# Side-chain swaps in a minibinder against a bacterial DUF309 protein

A phenylalanine stands out on this bacterial DUF309 domain-containing protein, because both helices of the 65-residue starting binder lean on it. The structures and binding changes described here all come from computation, not measurement.

Target: MDALPLALRQGVEEFNRAYFFEAHETLEDLWRETHGPLRTFYQGLIQLAVGFYHLTNGNRRGAQNLLAKGLDKLEGFLPRCQEIDVAALYRDTRHWLERVKAAAPQETLAVDPAQLPKISWVRGEQITV

Starting binder: PLTIEAEEEYFRLYFFLQDNAFLPPRRHHHHRRHHRRIPAALAEYERLRPRARAAARRRRARRAQ

Computed backbone of the complex, before any changes:
């Protein structure tokens, strides 16, 4: 039986398609109905979605700010939460955050949406490529 | 079109309101604001929101082409 909320499944799907604005709205619906520690987890996911939205729009400052805040929230949910491989998401997002931080002020940071992190599910299997 | 600065401001207000329990539901309708005391942050958020949503729809449509 699948106990995961439908809004989580939809938000993850949107996130993985780089529909980050849509993902943040869908995850907000979930966040609004959530109580306890998972509320912080969902807010972290929302912040990552907005961070990557900024990144794809060329706003490196907004991306750096929101990706850092989202990672701070997700740190408390390592390595897994809600069937999500948080460790992989955290690692991949940190890689992008470091690229954004290291880019020279005038440097054009090439952002291919296909290369952005994906949220992976954990079902007792190892994370694969 | 929304400038980068206005987009940043929209999300700054978004998370500020979220953290302070003032973020209205997404499907909020023509509900009249009965508020002489609506925080300035909420008012500016509501002003920016339709523009932010429109900008996102335009970006998605361009990607589909």
């Amino acid at each position: 039986m699948d106990a995961l909320p439908l809004a989580l499944r939809q938000g993850v799907e949107e996130f993985n398609r780089a529909y980050f604005f849509e993902a943040h709205e869908t995850l907000e619906d979930l966040w609004r109905e959530t109580h306890g520690p998972l509320r912080t987890f969902y807010q972290g996911l929302i912040q990552l979605a907005v961070g990557f939205y900024h990144l794809t729009n060329g706003n490196r400052r907004g991306a750096q700010n929101l990706l850092a805040k989202g990672l701070d929230k997700l740190e408390g949910f390592l390595p897994r939460c809600q069937e999500i491989d948080v460790a992989a998401l955290y690692r991949d997002t940190r890689h992008w955050l470091e690229r954004v931080k290291a880019a020279a002020p005038q440097e054009t940071l090439a952002v291919d949406p296909a290369q952005l992190p994906k949220i992976s599910w954990v079902r007792g299997e190892q994370i694969t490529v | 079109p929304l400038t980068i600065e206005a987009e940043e401001e929209y999300f700054r207000l978004y998370f500020f309101l979220q953290d302070n329990a003032f973020l209205p539901p997404r499907r909020h309708h023509h509900h009249r604001r009965h508020h002489r005391r609506i925080p300035a942050a909420l008012a500016e958020y509501e002003r920016l929101r339709p523009r932010a949503r429109a900008a996102a729809r335009r970006r998605r449509a361009r990607r589909a082409q």

That residue is target Phe21. From the binder's first helix, Phe11 touches it, while Phe15 sits against target Ile46, Gln47, Val50 and Leu66. A connecting loop passes target Arg32. The second helix then lays Ala52, Arg53 and Ala56 over Phe21 and pairs arginines with target Glu22 and Glu25. Each mutant is made from the working design, meaning the best one so far.

## 1. Glu7Ala and Ala56Pro

Versus the working design, the Glu7Ala/Ala56Pro mutant is predicted to be a far weaker binder. Binder Glu7 normally rests on target Tyr53 and hydrogen-bonds to Asn57, while Ala56 touches target Phe21. The mutant cannot be placed reliably. Proline plausibly disrupts the second helix, though its effect cannot be separated from the other swap's.

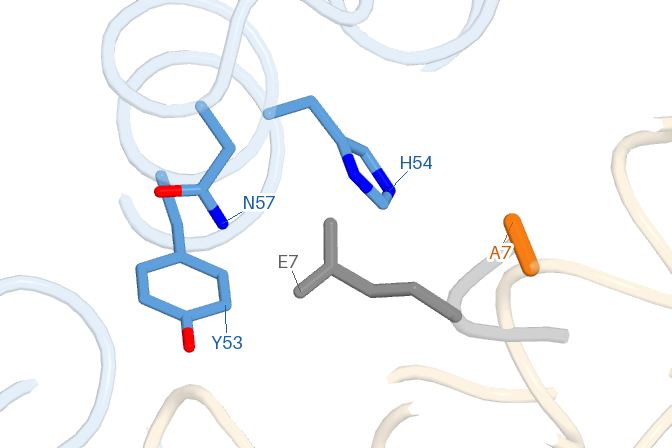
Glu7Ala overlaid on the earlier pose, with the old side chain gray, the new one orange, and target Tyr53, His54 and Asn57 blue. Dashes in these pictures mark polar contacts in a single prediction; some don't hold up in repeat predictions, and the text doesn't count them.

## 2. Asp19Gln and Arg26Lys

The modelled grip of the Asp19Gln/Arg26Lys mutant loosens. Binder position 19 gives up its hydrogen bond to target Gln43. Lysine keeps Arg26's charge but not its salt bridge to target Asp29 or its bond to the Glu25 backbone. The binder also shifts, so even conservative-looking swaps can rearrange an interface.

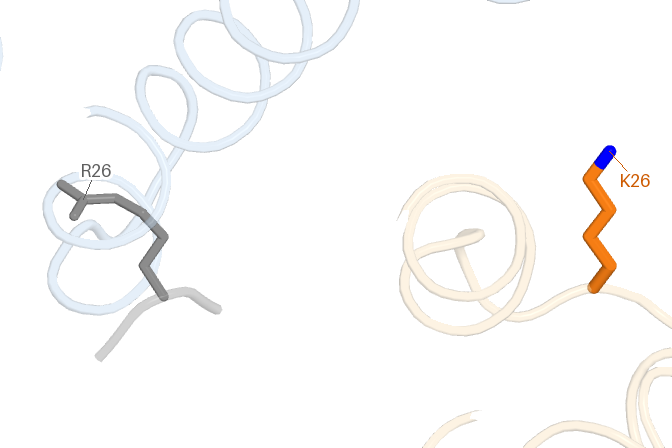
Arg26Lys, with the old binder overlaid on the new pose and no target residue near enough to draw.

## 3. Ala56Phe and Arg59Gln

Bottom line on Ala56Phe with Arg59Gln: poorer predicted binding. The new ring reaches target Phe21, Glu22 and Tyr53, but binder Ala52 comes off Phe21, perhaps because the bulk props the helix away. Binder Gln59 still hydrogen-bonds to target Asn57 but lacks arginine's packing against it.

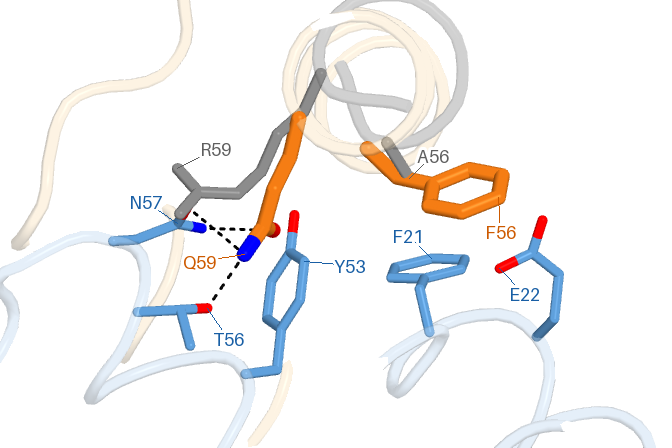
Ala56Phe and Arg59Gln beside target Phe21, Glu22, Tyr53 and Asn57.

## 4. Arg53Asn and Ala56Glu

Arg53Asn and Ala56Glu together are expected to yield a looser binder. The short Asn53 loses the salt bridge to target Glu25 and only grazes Phe21. Binder Glu56 still touches that ring but brings a negative charge close to target Glu22. Both swaps seem poorly matched to this acidic patch.

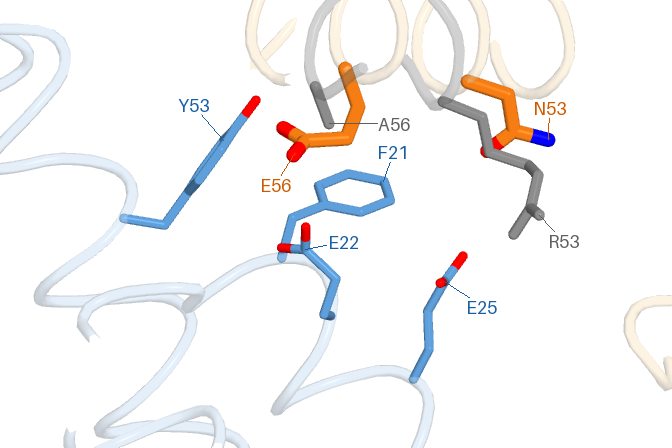
Arg53Asn and Ala56Glu near target Phe21, Glu22 and Glu25.

## 5. Phe11Leu and Gln18Leu

Introducing Phe11Leu and Gln18Leu lowers the computed affinity. Binder Phe11 nestles among target Phe21, His24, Val50, Tyr53 and His54, and leucine no longer reaches His54. Binder Leu18 stays against target Trp31 and Gln43 but cannot make glutamine's hydrogen bond to the latter. The pose moves, suggesting that hydrophobicity alone does not replace shape and polar pairing.

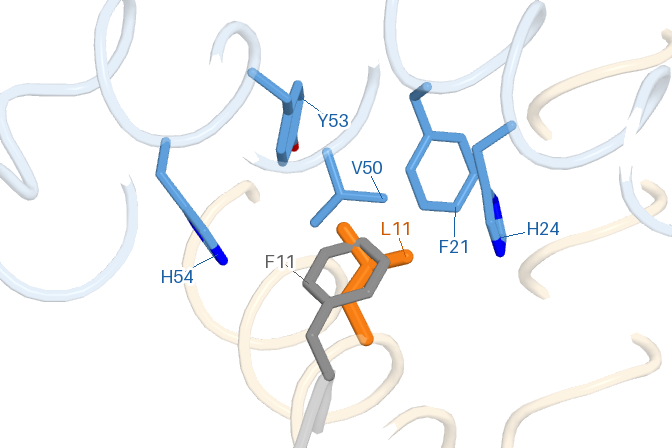
Phe11Leu among target Phe21, His24, Val50, Tyr53 and His54.

## 6. Pro24Leu and Arg59Leu

Against the working design, the Pro24Leu/Arg59Leu mutant is predicted to be the stronger binder. Leu59 trades a hydrogen bond to target Asn57 for packing across Tyr53 and Asn57, and leucine plausibly suits that aromatic neighbor. Binder position 24 loses its backbone bond to target Arg32, and binder Arg26 lets go too. Meanwhile, binder Leu23 finds target Trp31, and binder Glu7 bonds to target His54. Neither swap can take sole credit, and both are carried forward.

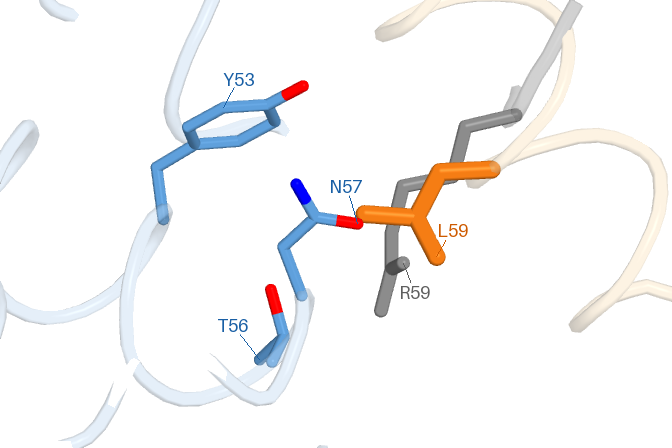
Arg59Leu next to target Tyr53, Thr56 and Asn57.

## 7. Asp19Tyr and Arg60Phe

With Asp19Tyr and Arg60Phe, the predicted grip loosens drastically. Beforehand, binder Asp19 hydrogen-bonds to target Gln43, and binder Arg60 lies on target Tyr19 while pairing with Glu22. Phenylalanine cannot form that salt bridge, which may contribute, but there is no trustworthy pose to show what either new ring does.

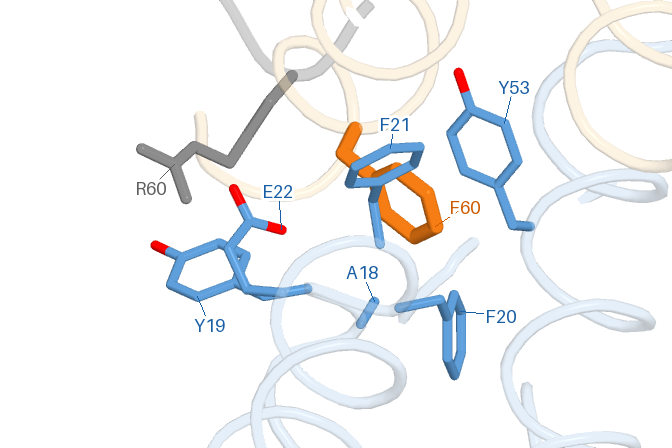
Arg60Phe overlaid on the earlier pose, near target Tyr19, Phe21 and Glu22.

## 8. Tyr10Phe and Leu23Lys

The verdict on Tyr10Phe with Leu23Lys: improved binding in the model. Binder position 10 sheds its hydroxyl and stays on target Phe21. Lys23 only skims target Trp31 and Arg39, whereas leucine sat against Trp31. The gains appear elsewhere: binder Phe22 meets target Arg32, binder Leu24 meets target His35, and binder Gln18 hydrogen-bonds to target Glu28. The loop may be settling into a better fit. Both swaps join the working design.

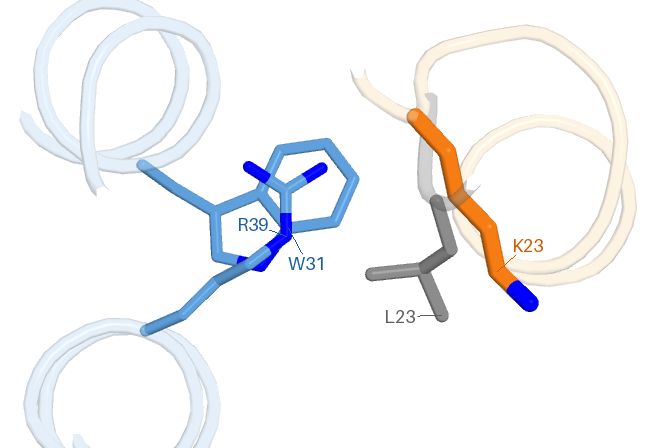
Leu23Lys beside target Trp31 and Arg39.

## 9. Leu17Val and Pro25Glu

Applied to this binder, Leu17Val and Pro25Glu yield a much looser predicted complex. Neither position holds the target consistently, before or after. Yet binder Phe22 leaves target Trp31 and Arg32, and binder Gln18 loses its bond to target Glu28. The damage looks indirect, perhaps through valine's poor helix propensity or a change in loop shape.

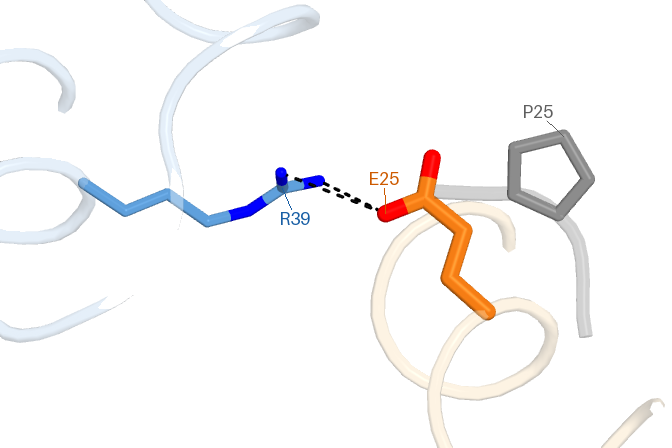
Pro25Glu with target Arg39.

## 10. Glu8Asn and Arg49Lys

Introducing Glu8Asn and Arg49Lys leaves the expected affinity about the same. Binder Asn8 keeps a hydrogen bond to target Asn59 but drops the salt bridge to Arg61, which therefore seems dispensable. Binder position 49 has no lasting contact with either side chain in place. The swaps are not kept.

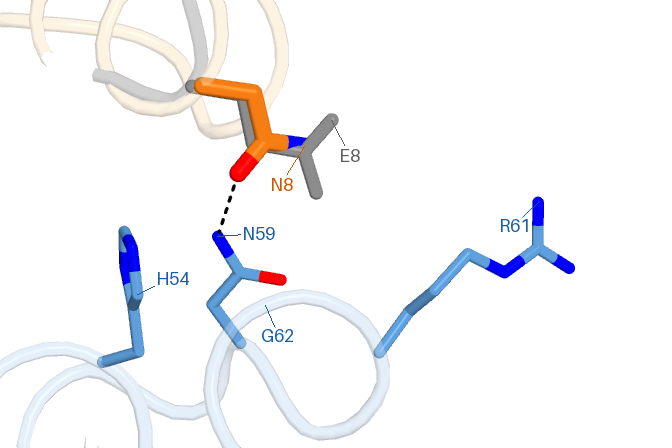
Glu8Asn near target His54, Asn59, Arg61 and Gly62.

## 11. Phe15Trp and Gln18Ser

Compared with the working design, the Phe15Trp/Gln18Ser mutant is modelled as a far weaker binder. Tryptophan retains target Gln47, Val50 and Leu66 but misses Ile46, despite being larger. Serine hardly reaches target Trp31 and forfeits glutamine's hydrogen bonds to Glu28 and Gln43. An ill-fitting ring, the shortened polar side chain or both could be responsible.

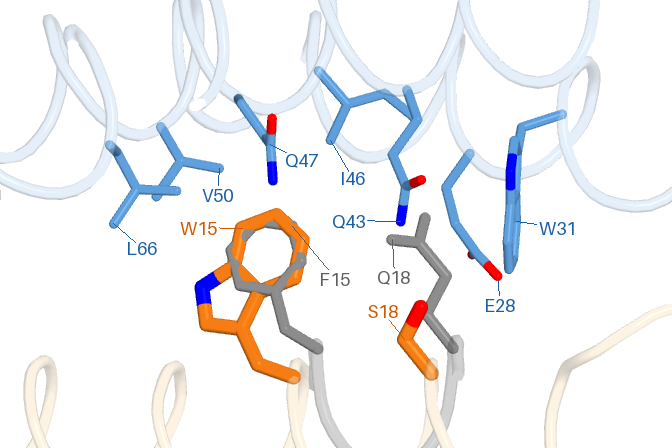
Phe15Trp and Gln18Ser among target Glu28, Trp31, Gln43, Ile46, Gln47, Val50 and Leu66.

## 12. Tyr14Leu and Pro25Glu

The computed grip of the Tyr14Leu/Pro25Glu mutant neither tightens nor loosens appreciably. Leu14 still touches target Glu28 but loses tyrosine's hydrogen bond to it, along with packing against His24 and Ile46. In possible compensation, binder Tyr45 bonds to Glu28, and the binder's new Glu25 pairs with target Arg39. Pro25Glu is thus tolerable in this company, which casts suspicion on Leu17Val in mutant 9. The working design stays as it is.

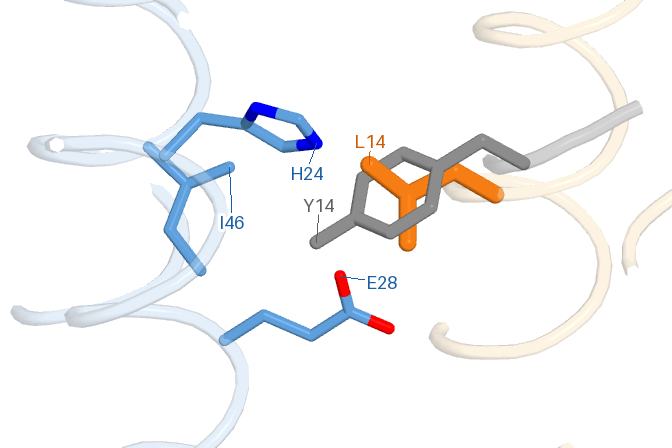
Tyr14Leu beside target His24, Glu28 and Ile46.

## 13. Phe22Gln and Arg53Gly

Bottom line on Phe22Gln with Arg53Gly: much poorer predicted binding. The binder loop loses the ring that lay against target Trp31 and Arg32. Glycine removes the salt bridge to target Glu25 and most of that position's contact with Phe21, and it may also destabilize the helix. Separate parts of the interface suffer at once, so the blame cannot be divided.

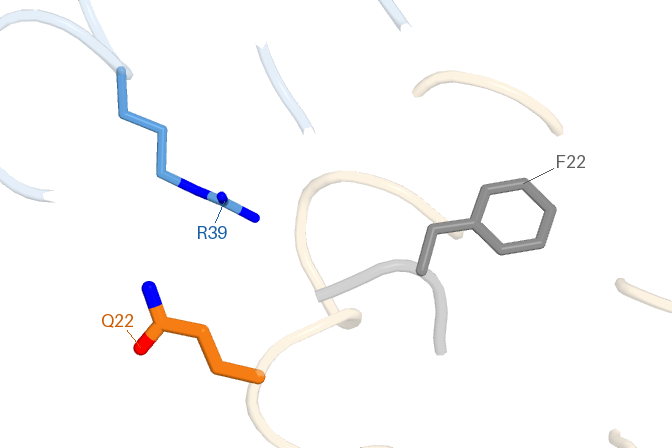
Phe22Gln near target Arg39, with the old binder overlaid on the new pose.

## 14. Glu7Thr and Arg51Ala

Glu7Thr and Arg51Ala yield a binder predicted to roughly match the working design, and they are not adopted. Threonine only brushes target Tyr53, His54 and Asn57, where glutamate packed and made hydrogen bonds. Binder position 51 has no stable contact either way. Glu7 seems to matter less than its contacts suggest, which points toward the proline as the trouble in mutant 1.

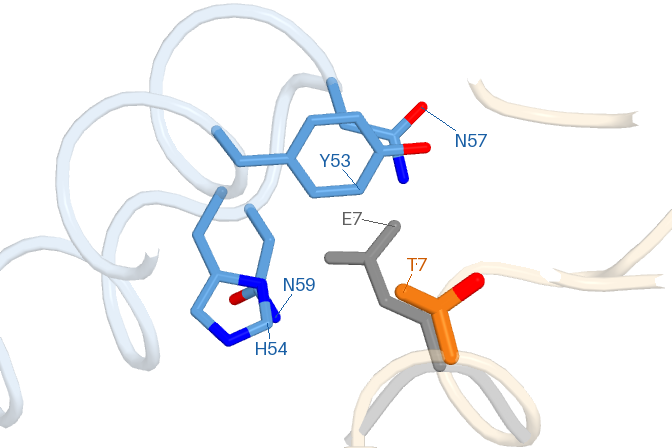
Glu7Thr near target Tyr53, His54, Asn57 and Asn59.

## 15. Tyr14Met and Asp19Arg

Putting in Tyr14Met and Asp19Arg decreases the modelled affinity. Methionine stays on target His24 and Glu28 but loses Ile46 and the hydrogen bond to Glu28. Binder Arg19 finds no lasting partner, where aspartate grazed target Gln43. Since leucine is tolerated at position 14 in mutant 12, losing tyrosine is an incomplete explanation, and the charge reversal may contribute.

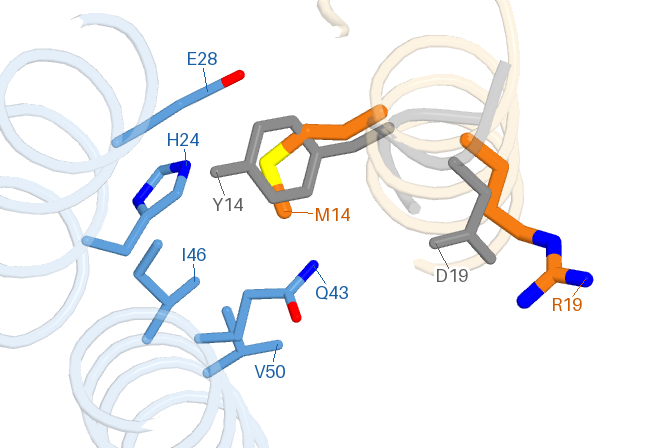
Tyr14Met and Asp19Arg with target His24, Glu28, Gln43, Ile46 and Val50.

## 16. Ala52Glu and Arg60Tyr

Versus the working design, the Ala52Glu/Arg60Tyr mutant is expected to bind far more weakly. No dependable pose emerges, so the reasoning rests on the old contacts. Glutamate puts bulk and charge where binder Ala52 met target Phe21. Tyrosine replaces an arginine that lay on target Tyr19, and it cannot reproduce the salt bridge to Glu22.

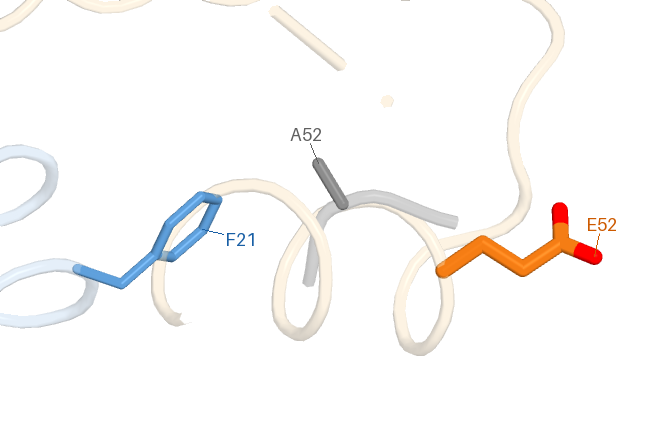
Ala52Glu overlaid on the earlier pose, beside target Phe21.

## 17. Phe10Tyr and Leu59Gln

The predicted grip of the Phe10Tyr/Leu59Gln mutant slackens. Binder position 10 touches target Phe21 with either ring. Gln59 gains a hydrogen bond to target Asn57 but surrenders leucine's packing against Tyr53 and Asn57. This fits a preference for nonpolar side chains here, although neither swap is tested alone.

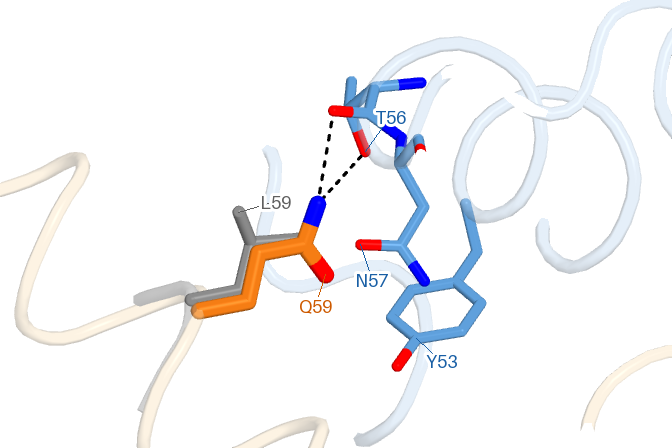
Leu59Gln next to target Tyr53, Thr56 and Asn57.

## What this target wants from a binder

The best design overall is mutant 8, which carries Tyr10Phe, Leu23Lys, Pro24Leu and Arg59Leu. It is predicted to bind far better than the starting binder, and its interface is modelled with confidence.

Final binder: PLTIEAEEEFFRLYFFLQDNAFKLPRRHHHHRRHHRRIPAALAEYERLRPRARAAARRLRARRAQ

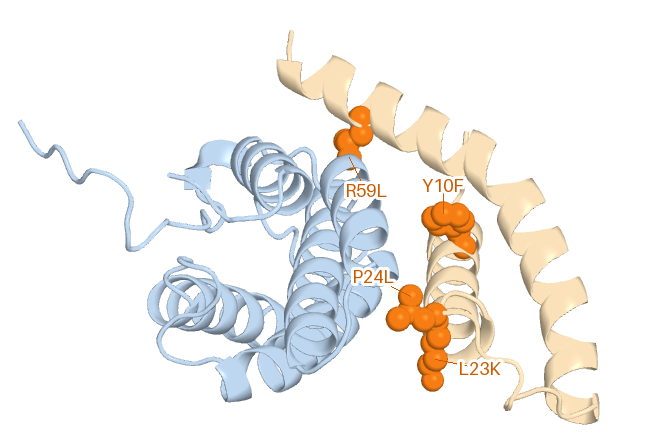
The final complex, with the target pale blue, the binder pale orange and the side chains that differ from the start as orange spheres.

Because the swaps come in pairs, single-position preferences are inferences. On the binder's first helix, the predictions favor phenylalanines at 10, 11 and 15, covering the target from Phe21 across Val50 to Leu66. They also favor glutamine at 18, long enough to hydrogen-bond to target Glu28 and Gln43. In the loop, they favor an aromatic at 22 against target Trp31 and Arg32, with leucine at 24 reaching target His35.

On the second helix, the favored pattern is small alanines at 52 and 56 over target Phe21, leucine at 59 against target Tyr53, and arginines at 53 and 60 facing target Glu25 and Glu22. Binder positions 7, 8, 49 and 51 look more forgiving, while 14 and 25 tolerate change in some company.

The predictions argue against bulk, negative charge or proline over target Phe21, against removing those paired arginines, and against resizing binder Phe11 or Phe15. Even positions without a steady contact, such as binder Leu17, deserve care, since they may help hold their neighbors on the target.